Side-chain swaps in a nanobody against a Peptoniphilus GntR-family regulator

The target, a GntR-family transcriptional regulator from Peptoniphilus: MFNINLKSSVPIYKQIVDSIRDSIVKGMFLEGDKLPSVREMAKLLLVNESTVQRAYRELESMGVIKTIVGRGTFIEFDKSRELLEKENVKRKIASVFKEAIYHELSLEDIEEIYRNVEKEAESNATNK

The starting nanobody: EVQLVESGGGLVQAGGSLRLSCVASGIISNLNFVAWYRQPPGNERDWVATIFNRNPVYADSVKGRFTVSRDNAKNTLYLQMNSLEPEDTATYYCWDAQRGIWGQGTLVTVSS

Predicted structure:
Amino acid sequence: MFNINLKSSVPIYKQIVDSIRDSIVKGMFLEGDKLPSVREMAKLLLVNESTVQRAYRELESMGVIKTIVGRGTFIEFDKSRELLEKENVKRKIASVFKEAIYHELSLEDIEEIYRNVEKEAESNATNK
Amino acid sequence: EVQLVESGGGLVQAGGSLRLSCVASGIISNLNFVAWYRQPPGNERDWVATIFNRNPVYADSVKGRFTVSRDNAKNTLYLQMNSLEPEDTATYYCWDAQRGIWGQGTLVTVSS
């Protein structure tokens, strides 16, 4: 479970970005939901507005949210969910790769594992 | 329009427990960005706890004693208050950051 942690080495703005991304992937937002304004989110989290602004800019640059002047900041629900699910998988792979490298697995070892999993997935789809 | 109505306040002795409710009326999707505040008599409103998506965060003064939760099906935010102390005496407010609205508050009095 991802929580905002003021004592973490991870910058607060990145924690905000990651929490919102994770919540979208986990289906915690409904279509049409909007985020609080920068001012309201800063008040909610007890952080500087500049920190929230940075987080919102990063989310907007990723296509996860869109600000409509006069209407608010909205989640790009369909596009965001697909993008964020893929990014979550990439992060898991990177974490496992760090462990693999620590244990001196080569890129060739990793490639062989990938190809075996790929063959298993094709076999399972064919048997259905 | 959306309104927030707190309830569950009252008089309780030190060491006791109360559960506050905040019901959101009107068209509201989810209570994803909500907080509890309290205003002691003659003082400013103090932050108590926040729900940011599904992740609660608590003020140090209430950690381990207070628990926030929500029931999105009922559009209701809860504050479970245990091991109450006289310094917890205040009017408790819920706040919806998505819409920038406050409830009208519910008074909690903790006697020694």

Residues are numbered sequentially along each chain, without an antibody numbering scheme. None of these nanobodies has been made or assayed, so every structure and outcome is a prediction.

The site combines target helix residues, including S19, D22, S23, M41, L44 and L45, with loop residues near the N-terminus and from G27 to P36. The starting binder rests F33 of CDR1 and F52 of CDR2 on a largely nonpolar surface around target M41. Binder T50 and Q98 hydrogen-bond to the target backbone at L44 and K34, respectively. Every swap is in the binder, and each mutant is compared with the baseline, the best design up to that point.

What does A35Q/F52L/N55G do to the starting design? It ranks worse. In the baseline, binder A35 grazes target L44, F52 lies against target S19, M41 and L45, and N55 meets target N3. The mutant cannot be placed reliably on the target, and the loss cannot be assigned to any one swap.

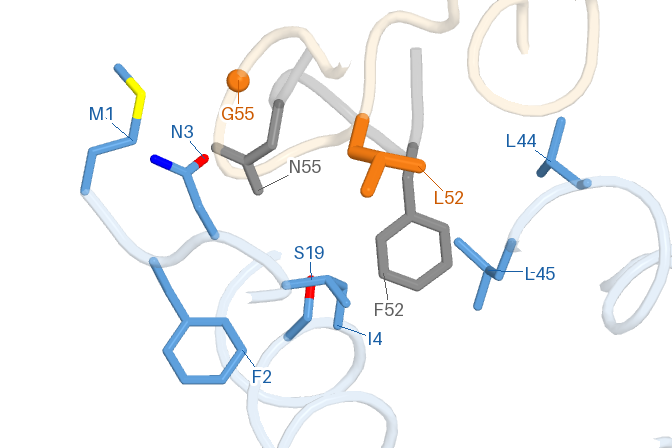
F52L and N55G are overlaid on the baseline pose near target N3, S19 and L45, with old side chains gray, new ones orange and target residues blue. In every panel, a dashed line is a polar contact in that particular model; the discussion ignores those that don't recur across predictions.

How does I51R fare? Computed binding goes down. Binder I51 in CDR2 only brushes target L44, and the mutant has no dependable pose, so contacts do not explain the drop. A long, charged side chain may disturb the nanobody's own packing here.

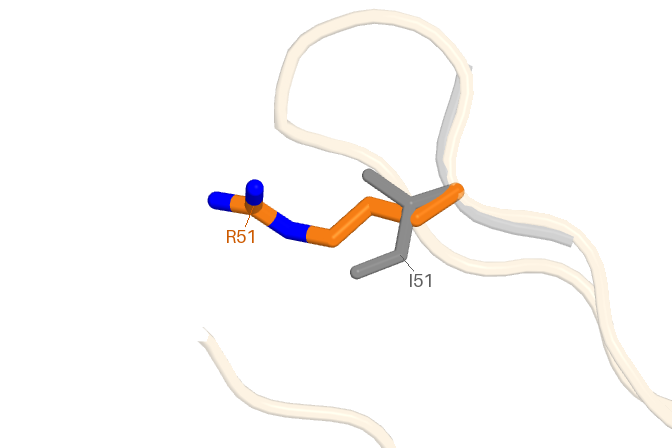
I51R is overlaid on the baseline pose, with no target residue near enough to draw.

What follows from F33W/F52M/N55Q? This mutant ranks worse. It enlarges the ring that touches target F29, L35, P36, M41 and L44, replaces the ring beside target S19 with a flexible chain, and lengthens the amide next to target N3. No trustworthy complex emerges to show which change matters.

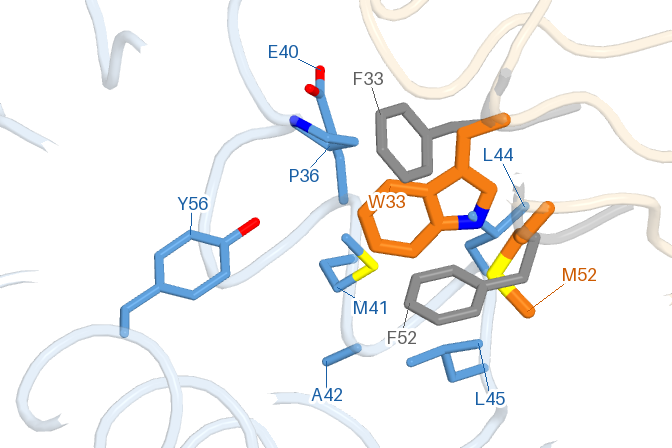
F33W and F52M are overlaid on the baseline pose beside target P36, M41, L44 and L45.

How does Q98R, in CDR3, compare with the baseline? It lowers computed binding. Binder Q98 hydrogen-bonds to the backbone of target K34 and leans on P36. Arginine might seem a natural partner for nearby target D33, but the mutant's placement is too uncertain to support such a pairing.

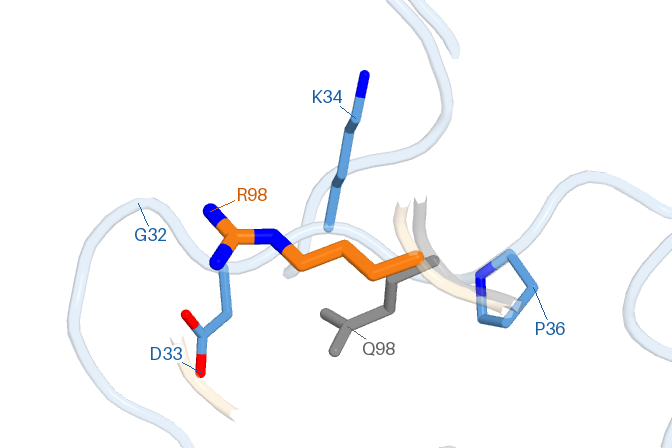
Q98R is set on the baseline pose near target D33, K34 and P36.

What is the effect of F33M? The design ranks worse. The ring of binder F33 sits among target F29, L35, P36, M41 and L44, whereas the methionine version finds no reliable pose. Both side chains are nonpolar, which suggests that this patch also depends on shape.

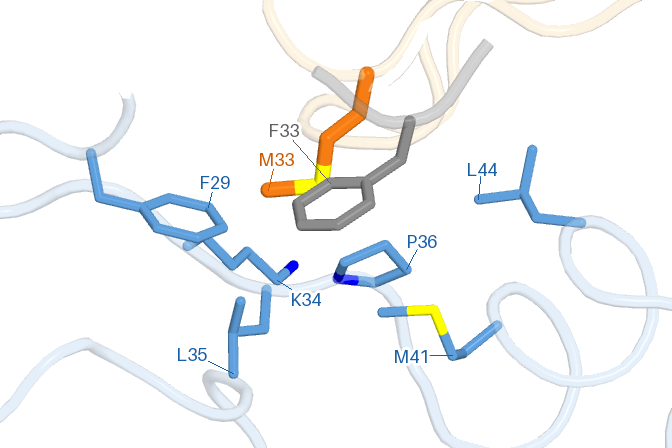
F33M is shown among target F29, L35, P36, M41 and L44.

Where does R54S, in CDR2, leave computed binding? It goes down. Binder R54 lies against target M28, which serine may be too short to reach, although the mutant is not placed well enough to tell. The starting design is still the baseline.

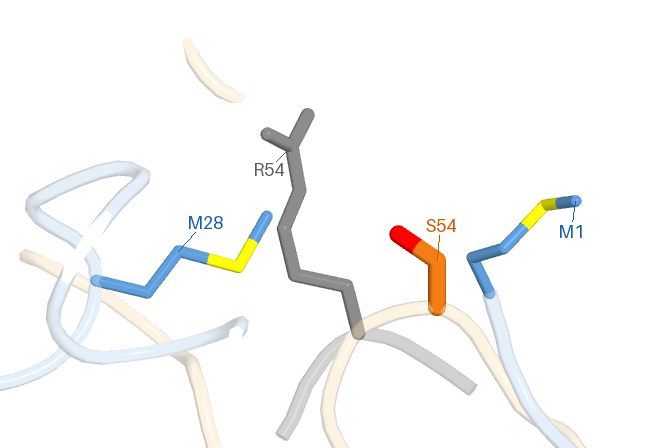
R54S is shown with target M1 and M28.

What happens with P56L? It ranks far better and becomes the baseline. Neither proline nor leucine at this CDR2 position keeps a steady contact with the target, yet new interactions appear elsewhere. Binder N30 hydrogen-bonds to target D33, binder N53 does so to target S19, and binder R54 forms a salt bridge with target D22. Proline restricts the backbone and lacks an amide hydrogen, so replacing it plausibly lets the loop settle into a closer fit.

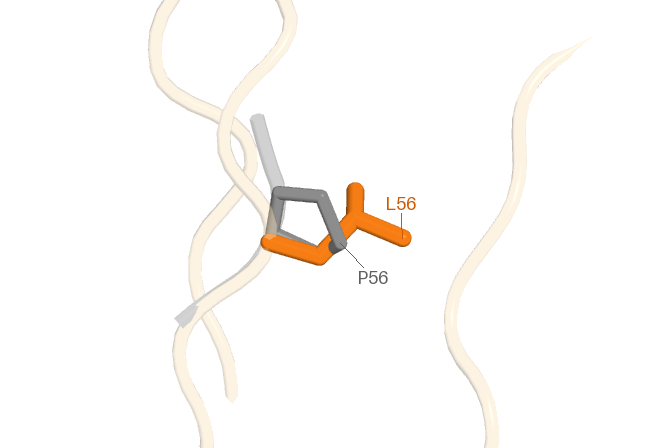
P56L is shown with no target residue within drawing distance.

With L56 carried forward, how does R54Y/V57T do? Computed binding falls steeply, and no clear pose remains. Binder R54 touches target M1, K26 and M28 and pairs with D22, despite the like charge of K26, while binder V57 has no lasting contact. Losing the salt bridge is a plausible cause, but this mutant does not separate the swaps.

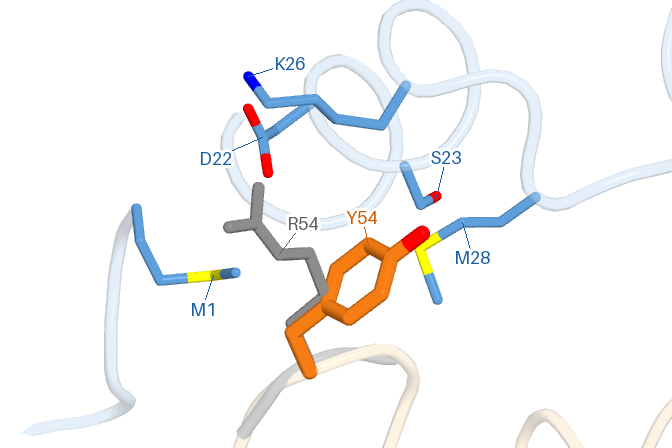
R54Y is overlaid on the baseline pose near target D22, K26 and M28.

What about V57T/Q98S? It ranks far worse and cannot be positioned reliably. Serine shortens binder Q98, which touches target K34 and hydrogen-bonds to its backbone, while threonine adds a hydroxyl at a position with no steady target partner. Either swap, or the combination, could be responsible.

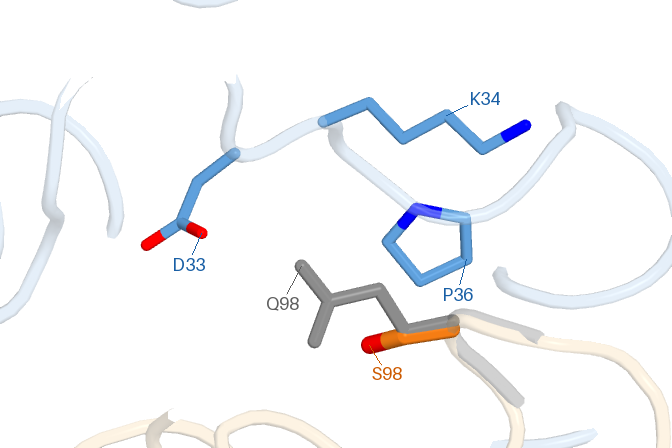
Q98S is set on the baseline pose beside target D33, K34 and P36.

What does N55L/A97V/Q98S do? Computed binding goes up, and this mutant becomes the baseline. Binder N55 touches target N3 and hydrogen-bonds to S19 and the F2 backbone; leucine instead nestles against target I4, Q15, S19 and L45, a partly greasy surface that may suit it. Binder V97 keeps alanine's contacts with target P36 and L44. Binder S98 touches target F29 and D33 and bonds backbone to backbone with K34, a link that needs no long side chain.

The pose also shifts. Binder S29 and N30 lose their hydrogen bonds to target D33, N30 takes over from N32 in bonding to the backbone of target M28, and binder N32 bonds to target S23. No single swap can take the credit.

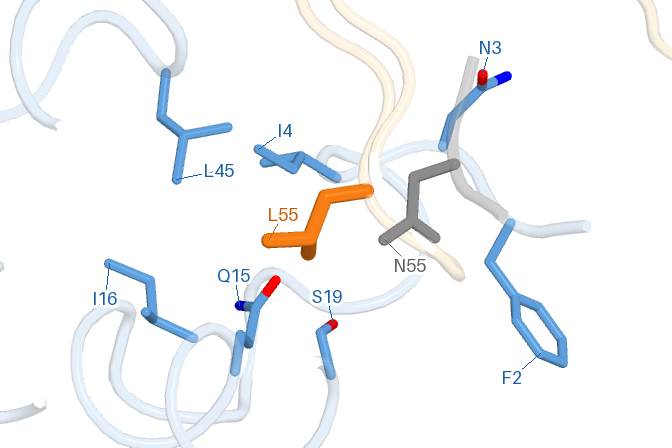
N55L is shown with target I4, Q15, S19 and L45.

On this baseline, how does F52L alone fare? It ranks far worse. Binder F52 now presses against target S19, I20 and F29, and the leucine mutant has no dependable pose. With its present neighbours, the smaller side chain may be too little to hold the loop in place.

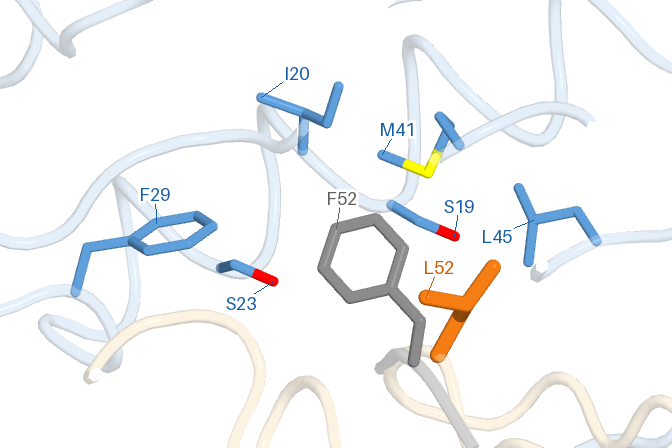
F52L is overlaid on the baseline pose among target S19, I20 and F29.

What comes of N30H/F52L/V57T? It ranks about the same, so the baseline stays. Binder H30 still touches target M28 but lacks asparagine's hydrogen bond, L52 only skims the surface that phenylalanine covers, and T57 keeps target L45 and L46 while losing I4. Binder N53 gains a hydrogen bond to the backbone of target S19. One or both companion swaps apparently offset the cost of F52L.

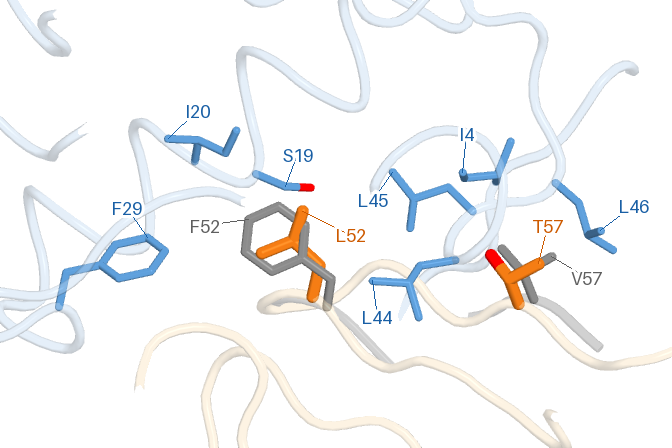
F52L and V57T are shown with target I4, S19, I20, F29, L45 and L46.

How does computed binding respond to N30K/L56G? It goes down. Binder K30 stays against target M28 without the hydrogen bond to its backbone. Binder L56, which now touches target M1 and N3, gives way to a glycine that bonds backbone to backbone with target F2. Binder W47 and S98 also lose touch with target L44 and F29, respectively. The missing bond at position 30 or a floppier CDR2 could be the cause.

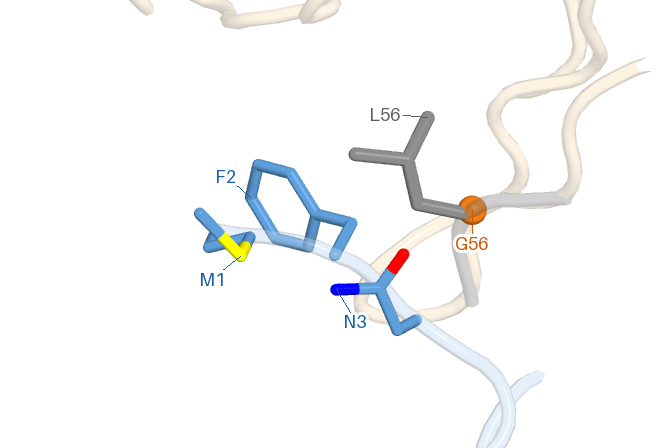
L56G is shown beside target M1, F2 and N3.

What does R54Y do by itself? The ranking is essentially unchanged, and the swap is not kept. In this pose binder R54 touches target F2 and has no salt bridge to lose. Tyrosine keeps that contact, reaches target S19 and hydrogen-bonds to the Q15 backbone. Binder N53 gains a bond to the backbone of target S19, while binder S98 loses target F29. New contacts need not raise the ranking.

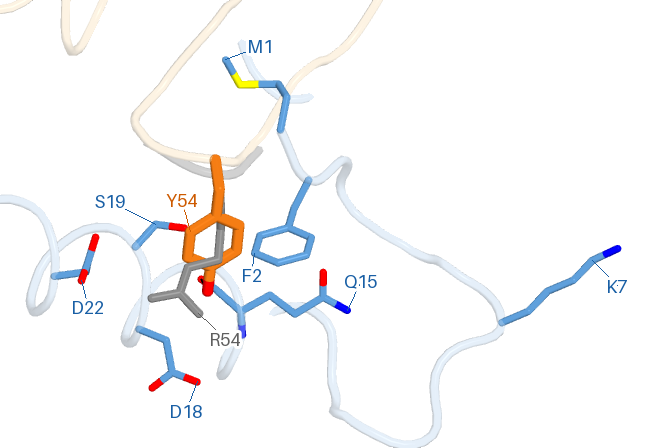
R54Y is shown with target F2, Q15, S19 and D22.

Where does T50K rank? It comes out far worse, with no reliable placement. Binder T50 in CDR2 sits against target L44 and hydrogen-bonds to its backbone. Lysine probably cannot reproduce that short-range fit, and it would bring a charge against a nonpolar surface.

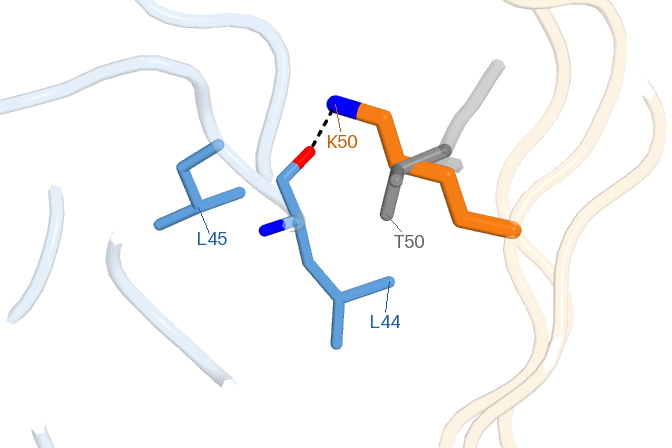
T50K is shown next to target L44 and L45.

What happens when F52L/R54Y are combined? The pair ranks better and becomes the baseline. Binder L52 keeps phenylalanine's contacts with target I20 and F29, and its backbone hydrogen-bonds to target S19. Binder Y54 rests on target S19, where arginine touches F2. Binder F33 gains target F29 and N53 bonds to the backbone of target S19, while binder I51, N53 and S98 lose packing against target M1, D22 and F29, respectively. On the same baseline, F52L alone is far worse and R54Y alone is neutral, so the gain belongs to the pair. Perhaps they let the loop reseat around target S19.

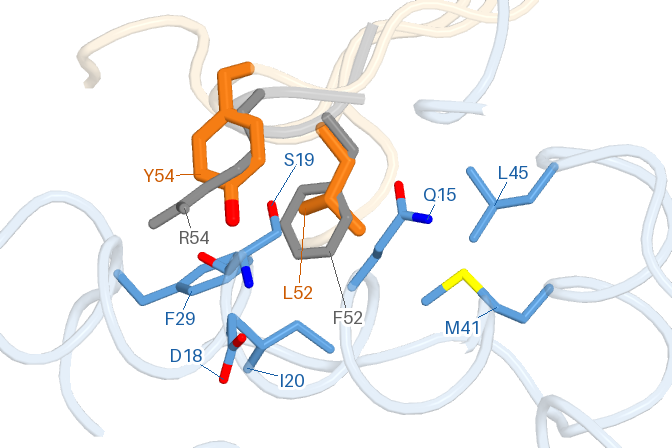
F52L and R54Y are shown with target Q15, S19, I20 and F29.

How does L52Y/Y58M fare? Computed binding drops sharply, and the pose becomes uncertain. Binder L52 lies against target I20 and F29, where tyrosine's bulk and hydroxyl may be hard to bury. Binder Y58 only grazes target F2, N3 and L46, but its replacement could also contribute.

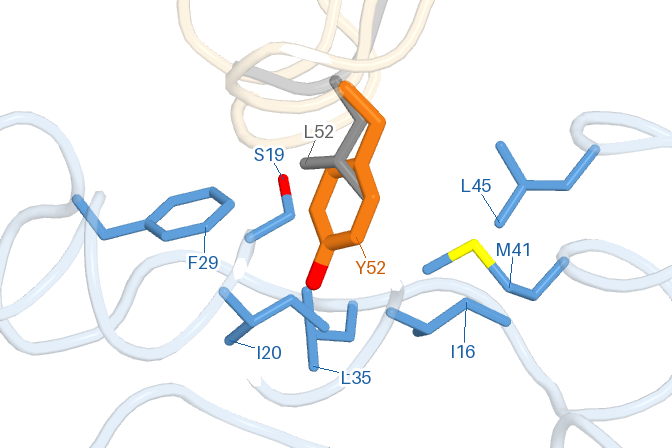
L52Y is overlaid on the baseline pose among target S19, I20, F29 and M41.

The best design overall carries F52L/R54Y/N55L/P56L/A97V/Q98S, ranks far better than the start and has a confidently predicted interface: EVQLVESGGGLVQAGGSLRLSCVASGIISNLNFVAWYRQPPGNERDWVATILNYLLVYADSVKGRFTVSRDNAKNTLYLQMNSLEPEDTATYYCWDVSRGIWGQGTLVTVSS

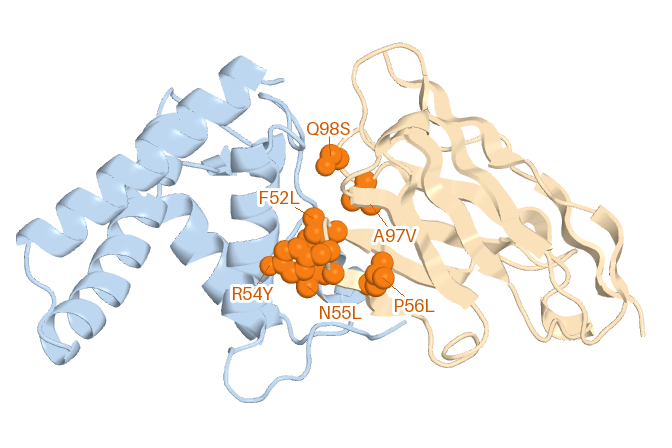
The whole final complex has the target in pale blue and the binder in pale orange, with side chains that differ from the start as orange spheres.

The predictions favor a binder that covers the target's nonpolar surface around P36, M41, L44 and L46, here with binder F33, W47, W95 and V97. Phenylalanine is preferred to methionine at binder position 33, and the small, hydrogen-bonding T50 is strongly preferred to lysine. In CDR2 they favor L52 together with Y54, covering target S19, I20 and F29, and leucine over proline at 56, whose backbone bonds to that of target I4 in the final model. Nonpolar L55 and V57 extend this surface, though neither is tested alone.

Polar contacts complete the modelled interface: binder N30 with the backbone of target M28, N32 with target S23, N53 with target S19, D22 and S23, S98 with the backbone of target K34, and R99 in a salt bridge with target D33. The predictions argue against long, positively charged side chains at binder positions 50 and 51, against arginine at 98 and, less certainly, against tyrosine at 52 and glycine at 56. They also favor judging CDR2 swaps in combination, since the same swap can lower or raise computed binding depending on its neighbours.